The surface this nanobody covers on its target, a DUF1799 domain-containing protein from Delftia, consists of helices rich in aromatic and aliphatic side chains, bordered by strands and loops. All structures and binding outcomes here come from computation, not measurement.

Target sequence: MQRITAEDYELWPEHALAWNVYLGCGTQWVKTRGFGGPPVWEGLNYAGVEVVMRKYQVPAELESEVFAQLQVLEVETVNLLNR

Starting nanobody: QVQLVESGGGLVQPGGSLRLSCAASGSTDGIIAMGWYRQAPGEQRESVASMLVGRFIFYADSVKGRFTISRDNAKNTVALQMNSLKPEDTAVYYCHAVRLSDGSFQHYWGQGTQVTVSS

Modelled complex:
Amino acid sequence: MQRITAEDYELWPEHALAWNVYLGCGTQWVKTRGFGGPPVWEGLNYAGVEVVMRKYQVPAELESEVFAQLQVLEVETVNLLNR
Amino acid sequence: QVQLVESGGGLVQPGGSLRLSCAASGSTDGIIAMGWYRQAPGEQRESVASMLVGRFIFYADSVKGRFTISRDNAKNTVALQMNSLKPEDTAVYYCHAVRLSDGSFQHYWGQGTQVTVSS
């Protein structure tokens, strides 16, 4: 479990990286424009997600956990925004 | 544009309780997180509690076990139940919302509500 310093107190320890990665992926969302309707949110471009994870220095031993947490956030976002 | 309206602040004795409420209005489609920050005079604004994408709940260590964030039955409304209040909880409490639109995350803040814990 990675400990985060006082400058990161706004984030819980084991979920801070996933949330930060998620917020860093704003441009990586894939949407389908429908005719006459709102956009349909599809999901994240994982190539871009990988770049964000590297740039945010996600430790190698946490990569699978952070990515899994990100996919939970992705699914919940899709369900929330497509309602 | 999202407007956030807080309510429920006030003056309370140590050990007392308050319940804050925040309602979002306007372009609320796309709100994926709501929560509470606080700022005491001379201090940086700090996260207190957040509800993220309706699934994750975060609490600052200083409030765990005493504060409970919840979603009211009204859409896009979040509440903060604050129990066992201490003088160090004195601050302006701000509602915060995160909206995802057009490839960016947008952050919105309420005007703040004063919470004062004093004898």
């Amino acid at each position: 479990m990675q400990r985060i310093t006082a400058e990161d107190y706004e984030l819980w320890p084991e979920h801070a990286l996933a949330w930060n990665v998620y917020l860093g992926c704003g441009t990586q969302w894939v949407k389908t424009r429908g005719f006459g309707g709102p956009p349909v949110w599809e999901g994240l471009n994982y190539a871009g997600v990988e770049v964000v994870m590297r740039k945010y220095q996600v430790p190698a031993e946490l990569e699978s956990e952070v990515f899994a947490q990100l996919q939970v956030l992705e699914v919940e976002t899709v369900n929330l925004l497509n309602r | 544009q999202v407007q956030l309206v807080e309510s429920g602040g006030g003056l309370v004795q140590p050990g007392g309780s308050l319940r804050l409420s925040c309602a979002a209005s306007g372009s609320t489609d796309g709100i994926i997180a709501m929560g509470w920050y606080r700022q005491a005079p001379g201090e940086q604004r700090e996260s207190v509690a957040s509800m993220l994408v309706g699934r994750f709940i975060f609490y600052a260590d200083s409030v765990k076990g005493r504060f409970t964030i919840s979603r009211d039955n009204a859409k896009n409304t979040v509440a903060l139940q604050m129990n066992s209040l201490k003088p160090e909880d004195t601050a302006v409490y701000y509602c915060h919302a995160v909206r995802l639109s057009d490839g960016s995350f947008q952050h919105y803040w309420g005007q703040g509500t004063q919470v004062t814990v004093s004898s």

Numbering is sequential along each chain, with no antibody scheme. Initially, the binder's CDR1 and CDR2 lie over the target's helices around W19 and E76, while CDR3 extends to the strands bearing W29, K31 and W41. Each step mutates the binder and is compared with the reference, the best design so far.

With L100S applied, binding is predicted to be reduced. In CDR3, L100 nestles against the target's W29, W41 and L81, whereas serine reaches only L81 and the binder repositions. A small polar side chain seems a poor cover for the tryptophan rings.

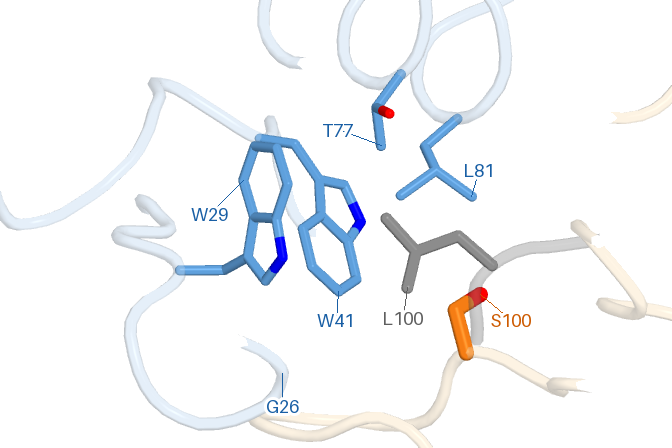
L100S near the target's W29, W41 and L81, with the old side chain gray, the new one orange and target residues blue. Each close-up shows one of several predicted models, with close polar atoms joined by dashes; the text follows the consensus of the predictions, so the two can differ.

All told, the V53I+R55S+F58S+S101E variant is expected to bind more weakly. In CDR2, S55 cannot keep arginine's salt bridge to the target's E76, I53 leaves E76, and S58 trades the target's L11 for H15. E101 in CDR3 finds no lasting partner. Any of these could contribute.

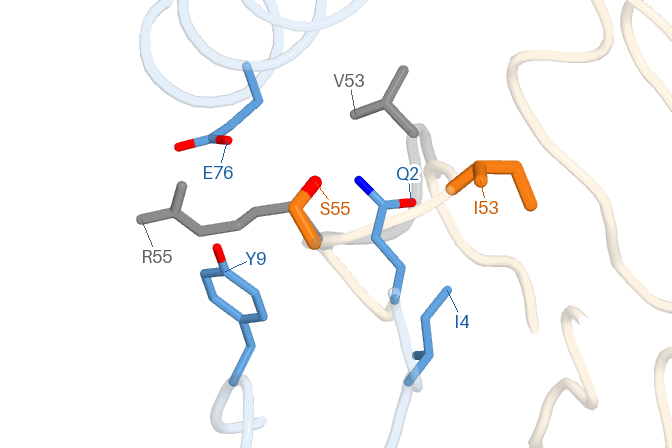
R55S and V53I near the target's Y9 and E76, with the old binder laid onto the new pose.

The binder bearing R55S+F58S is modelled as sticking less well than the reference. The salt bridge to the target's E76 again disappears, and position 58 lets go of the target's L11. These mutations suffice for a loss, though their shares are unknown.

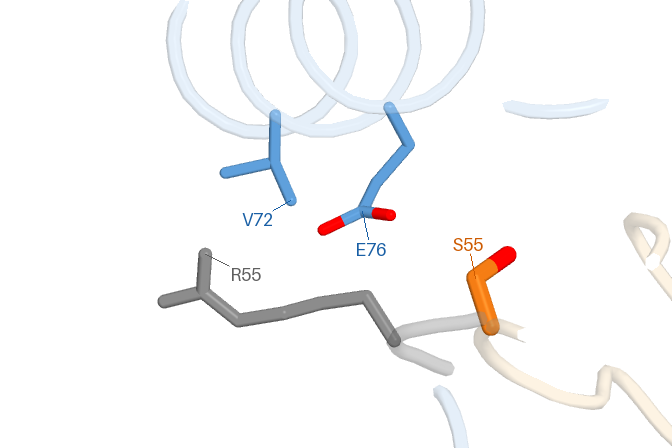
R55S near the target's V72 and E76.

For L52Y+V53N, the computed call is unfavorable. Y52 keeps leucine's contact with the target's W19 and adds hydrogen bonds to Y22 and T77, while N53 hydrogen-bonds to E76. Yet the binder moves, and its L100 loses the target's W29 and W41. The new polar bonds may not repay that lost hydrophobic contact.

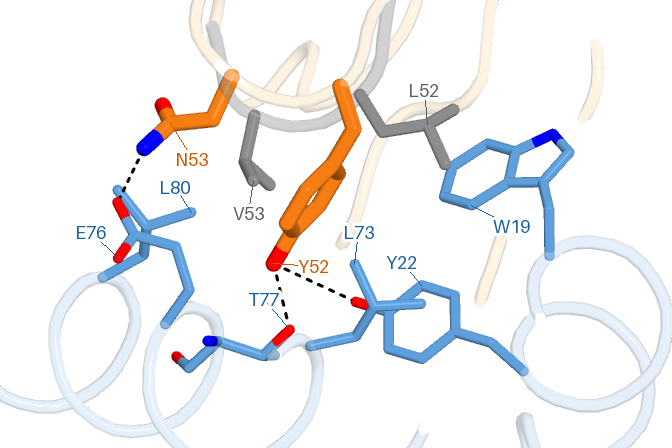
L52Y and V53N near the target's W19, Y22, E76 and T77, with the old binder laid onto the new pose.

I32D+A33K+V53L+F105D leaves the predicted hold far looser, with no reliable placement of the binder. Charges replace I32 and A33 of CDR1, which lay against the target's W19, and F105 of CDR3, which covered its Y22, L23 and G26. The cost of burying charge on nonpolar surface is a plausible cause.

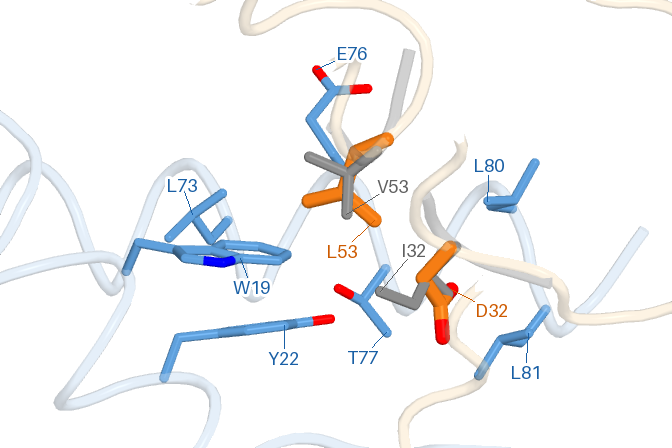
V53L and I32D near the target's W19, E76 and L80, with the variant laid onto the earlier design's pose.

Following A33T+L52I+L100I+G103N, the modelled complex is less stable. T33, I52 and I100 keep their predecessors' partners, but the binder settles differently, and N103 in CDR3 lacks glycine's backbone hydrogen bond to the target's T27. The three new beta-branched side chains may fit less comfortably, although none is tested alone.

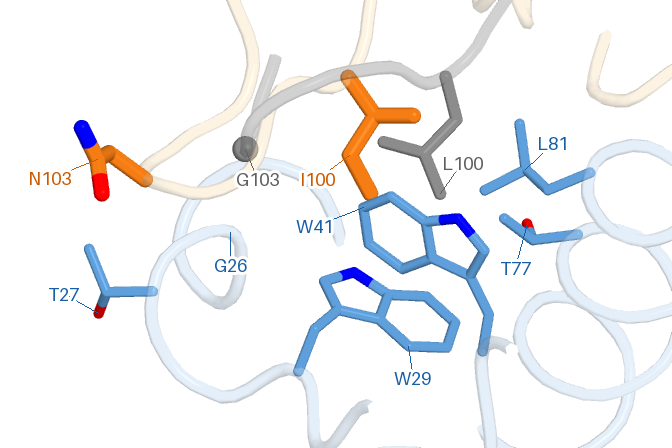
L100I and G103N near the target's T27, W29 and W41.

With R55G+F56R+L100E+F105L applied, predicted binding is greatly reduced, and the binder's position becomes uncertain. Glycine removes the charge partner of the target's E76, arginine replaces the ring against its V72 and L73, and glutamate replaces the leucine against its tryptophans. Probably too many supports go at once.

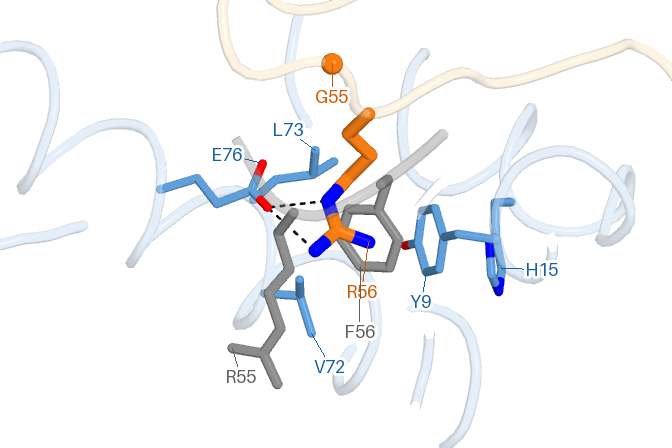
F56R and R55G near the target's V72, L73 and E76.

The G103N variant is predicted to bind more strongly. Here asparagine preserves the backbone hydrogen bond to the target's T27 and adds hydrogen bonds to K31 and the backbone of W29. An amide, able both to donate and to accept, appears well suited to this polar edge. The mutation was evidently no liability in itself in the earlier combination, and this variant becomes the reference.

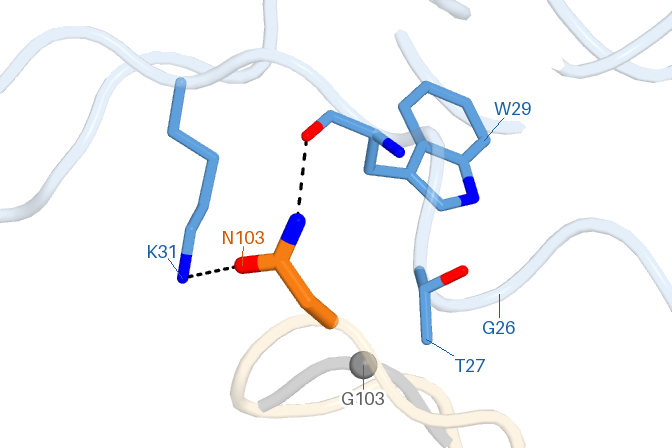
G103N near the target's T27, W29 and K31.

The binder bearing A33W+I57R is expected to stick far worse, and no dependable complex emerges. In the reference, A33 sits against the target's W19, where a bulky tryptophan may not fit. I57 in CDR2 touches the target's D8 and makes backbone hydrogen bonds with Y9 and L11, a pairing that arginine might disturb.

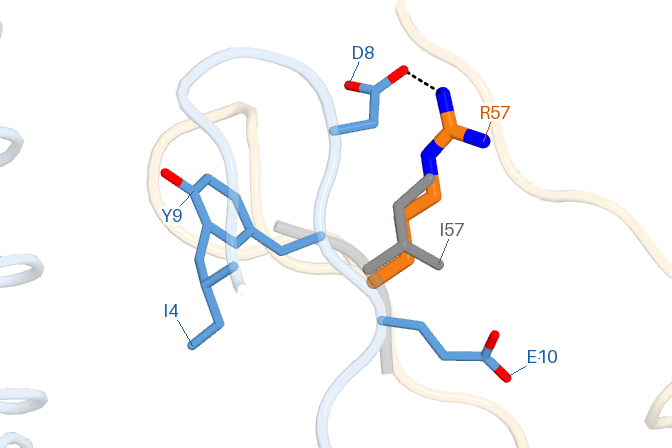
I57R near the target's D8, Y9 and E10.

For L100S+N103D, the computed call is strongly unfavorable. Serine again abandons the target's W29 and W41, while D103 loses asparagine's hydrogen bonds and only grazes K31 despite their opposite charges. Aspartate's side chain cannot donate a hydrogen bond, which may compound the loss of leucine.

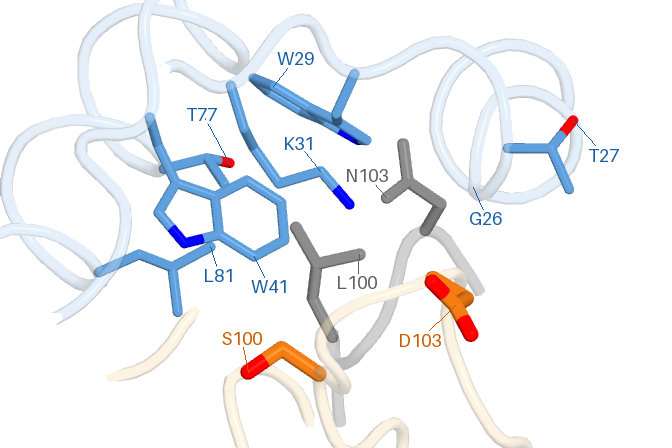
N103D and L100S near the target's W29, K31 and W41.

F56Y+S104P leaves the predicted hold about as it was. Y56 keeps the target's V72 but exchanges Y9, L11 and E76 for E10 and W12, while P104 in CDR3 settles against G26 and T27. The binder's I57 loses its backbone bonds, so gains and losses may cancel. The reference stands.

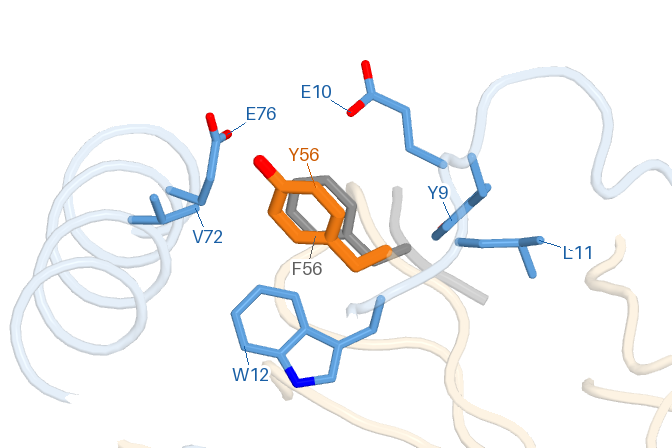
F56Y near the target's Y9, E10, W12 and V72.

Following A33S, the modelled complex is about equally stable. Serine rests against the target's W19 as alanine does, suggesting that a small side chain fits even with a hydroxyl. The mutation is not adopted at this step.

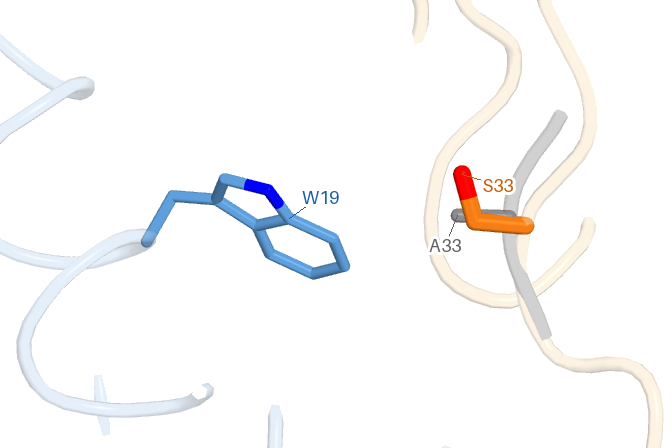
A33S beside the target's W19.

With V53T+F56L+I57M+F105Y applied, binding is predicted to be reduced. Y105 gains hydrogen bonds to the target's W29 and the backbone of Y22, L56 keeps phenylalanine's partners, and T53 moves from the target's E76 to L80. However, M57 loses the backbone pairing with Y9 and L11, and N103 its bond to K31, which may outweigh the gains.

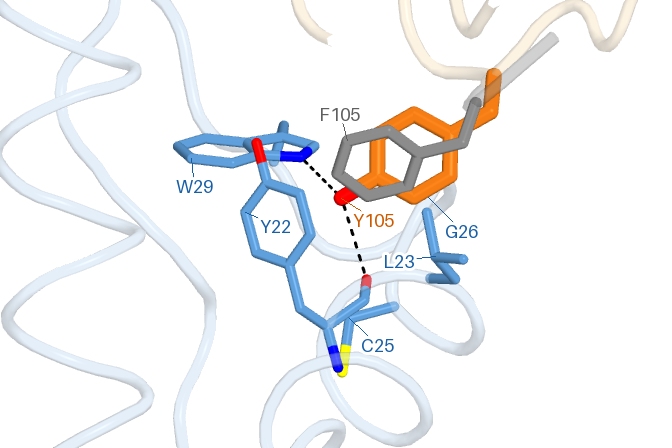
F105Y near the target's Y22, G26 and W29.

All told, the I32K+V53I variant is expected to bind far more weakly, with no trustworthy placement. I32 had leaned on the target's L80 and L81, and V53 on E76. As with aspartate earlier, a charge at position 32 is the natural suspect, though V53I may contribute.

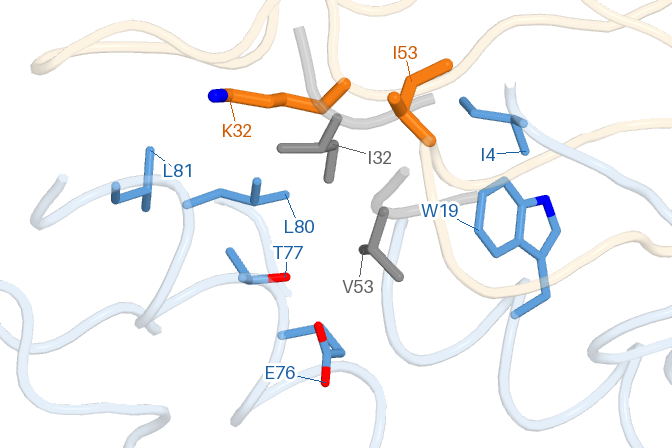
I32K and V53I near the target's E76, L80 and L81.

The binder bearing D29F+A33S+F58S+S104E is modelled as sticking better than the reference. In CDR1, D29 had no lasting partner, whereas F29 lies against the target's L81. S33 stays on the target's W19, S58 touches L11, and E104 merely brushes G26. The added hydrophobic contact is a plausible source of the gain, but is not isolated. The salt bridge from R55 to the target's E76 disappears, so it seems dispensable here. All four mutations enter the reference.

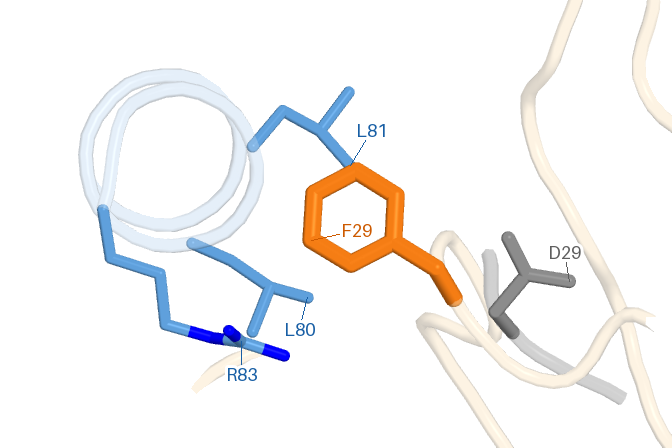
D29F near the target's L80, L81 and R83.

For I32V+Q106L, the computed call is favorable. The smaller V32 retains the target's W19 but gives up Y22 and L80, and position 106 in CDR3 has no lasting contact before or after. As the binder resettles, I57 meets the target's Y9 and the backbone of D102 bonds to K31, while N103 loses its bond to W29. The contacts do not clearly explain the gain. Both mutations are carried forward.

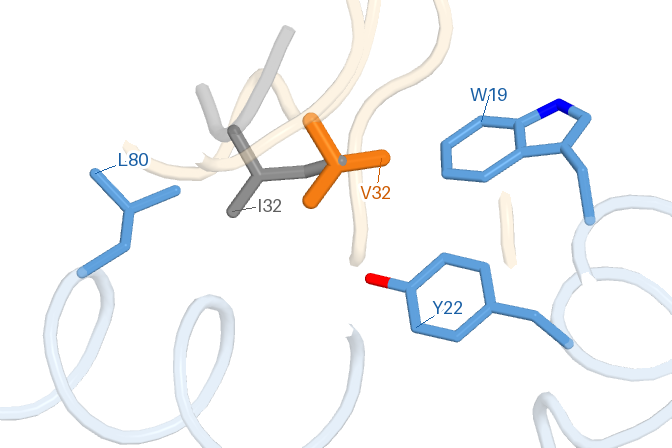
I32V near the target's W19, Y22 and L80.

F29R+I31Q+L52V+V98P leaves the predicted hold much looser. R29 forfeits the contact with the target's L81, Q31 skims L80 and L81, and the shorter V52 still meets W19. P98 touches the target's L23, but proline could distort the base of CDR3. Both that and the lost ring are possible causes.

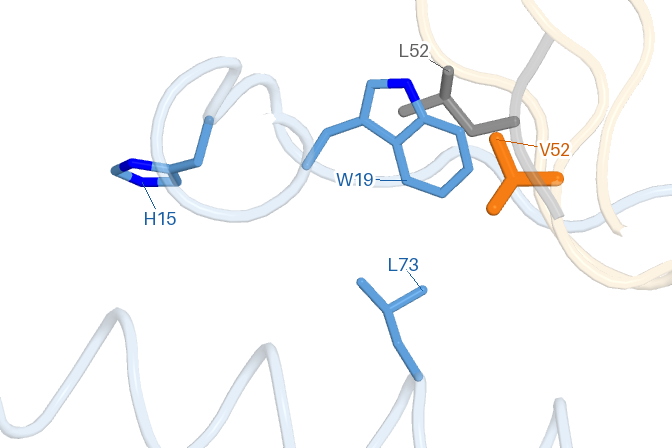
L52V near the target's H15, W19 and L73.

Following G30S, the modelled complex is about as stable as before. Either residue at this CDR1 position only brushes the target near L81, so little seems at stake. The reference keeps glycine.

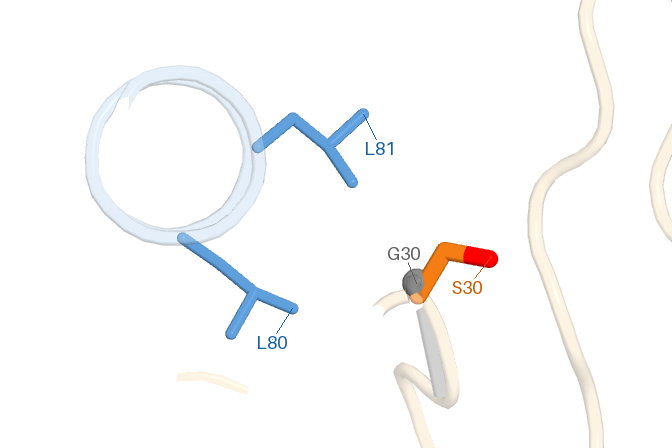
G30S near the target's L80 and L81.

With F56L+E104L applied, binding is predicted to be reduced. L56 touches the target's L73 instead of V72, and L104 has no lasting partner. The binder moves, and its R55 and I57 lose the target's Y9. Both variants containing F56L fare worse, hinting that a ring helps seat CDR2.

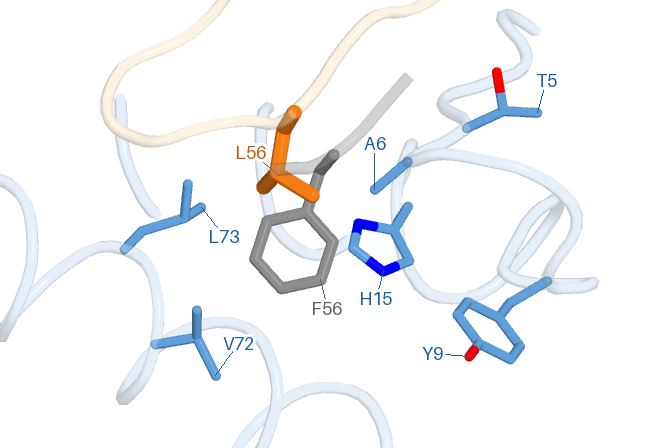
F56L near the target's Y9, V72 and L73.

The best design overall carries D29F+I32V+A33S+F58S+G103N+S104E+Q106L. It is predicted to bind far better than the starting nanobody, with a confidently modelled interface.

Final nanobody: QVQLVESGGGLVQPGGSLRLSCAASGSTFGIVSMGWYRQAPGEQRESVASMLVGRFISYADSVKGRFTISRDNAKNTVALQMNSLKPEDTAVYYCHAVRLSDNEFLHYWGQGTQVTVSS

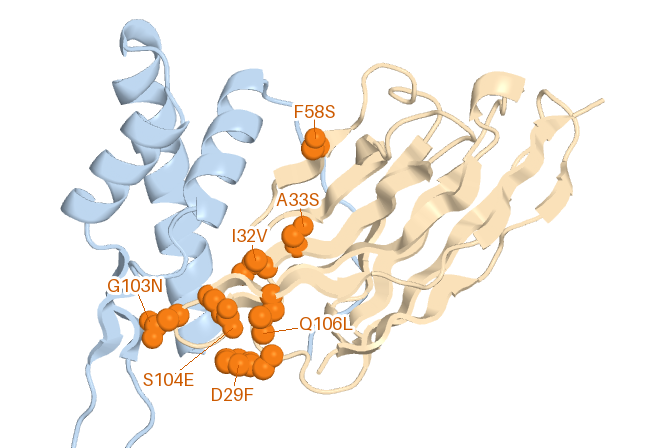
The final complex, with the target pale blue, the binder pale orange and side chains that differ from the start as orange spheres.

Against this target, the predictions favor nonpolar cover for the hydrophobic surface and hydrogen bonds at its edge. The best-supported choices, each tested alone, are the binder's L100 against the target's W29, W41 and L81, and its N103 beside K31, which also forms a salt bridge with the binder's D102. Around the target's W19, they favor a modest aliphatic residue at binder position 32, alanine or serine at 33, and leucine at 52. Evidence from combined mutations supports aromatic rings at binder position 29 for the target's L81, at 56 for V72, and at 105 for Y22 and L23. The binder's V53 stays by the target's E76, and R55 and I57 by its Y9.

The predictions argue against charge at binder positions 32 and 100, bulk at 33, serine at 100, and extra hydrogen bonds gained at the expense of the leucine's contact with the target's tryptophans.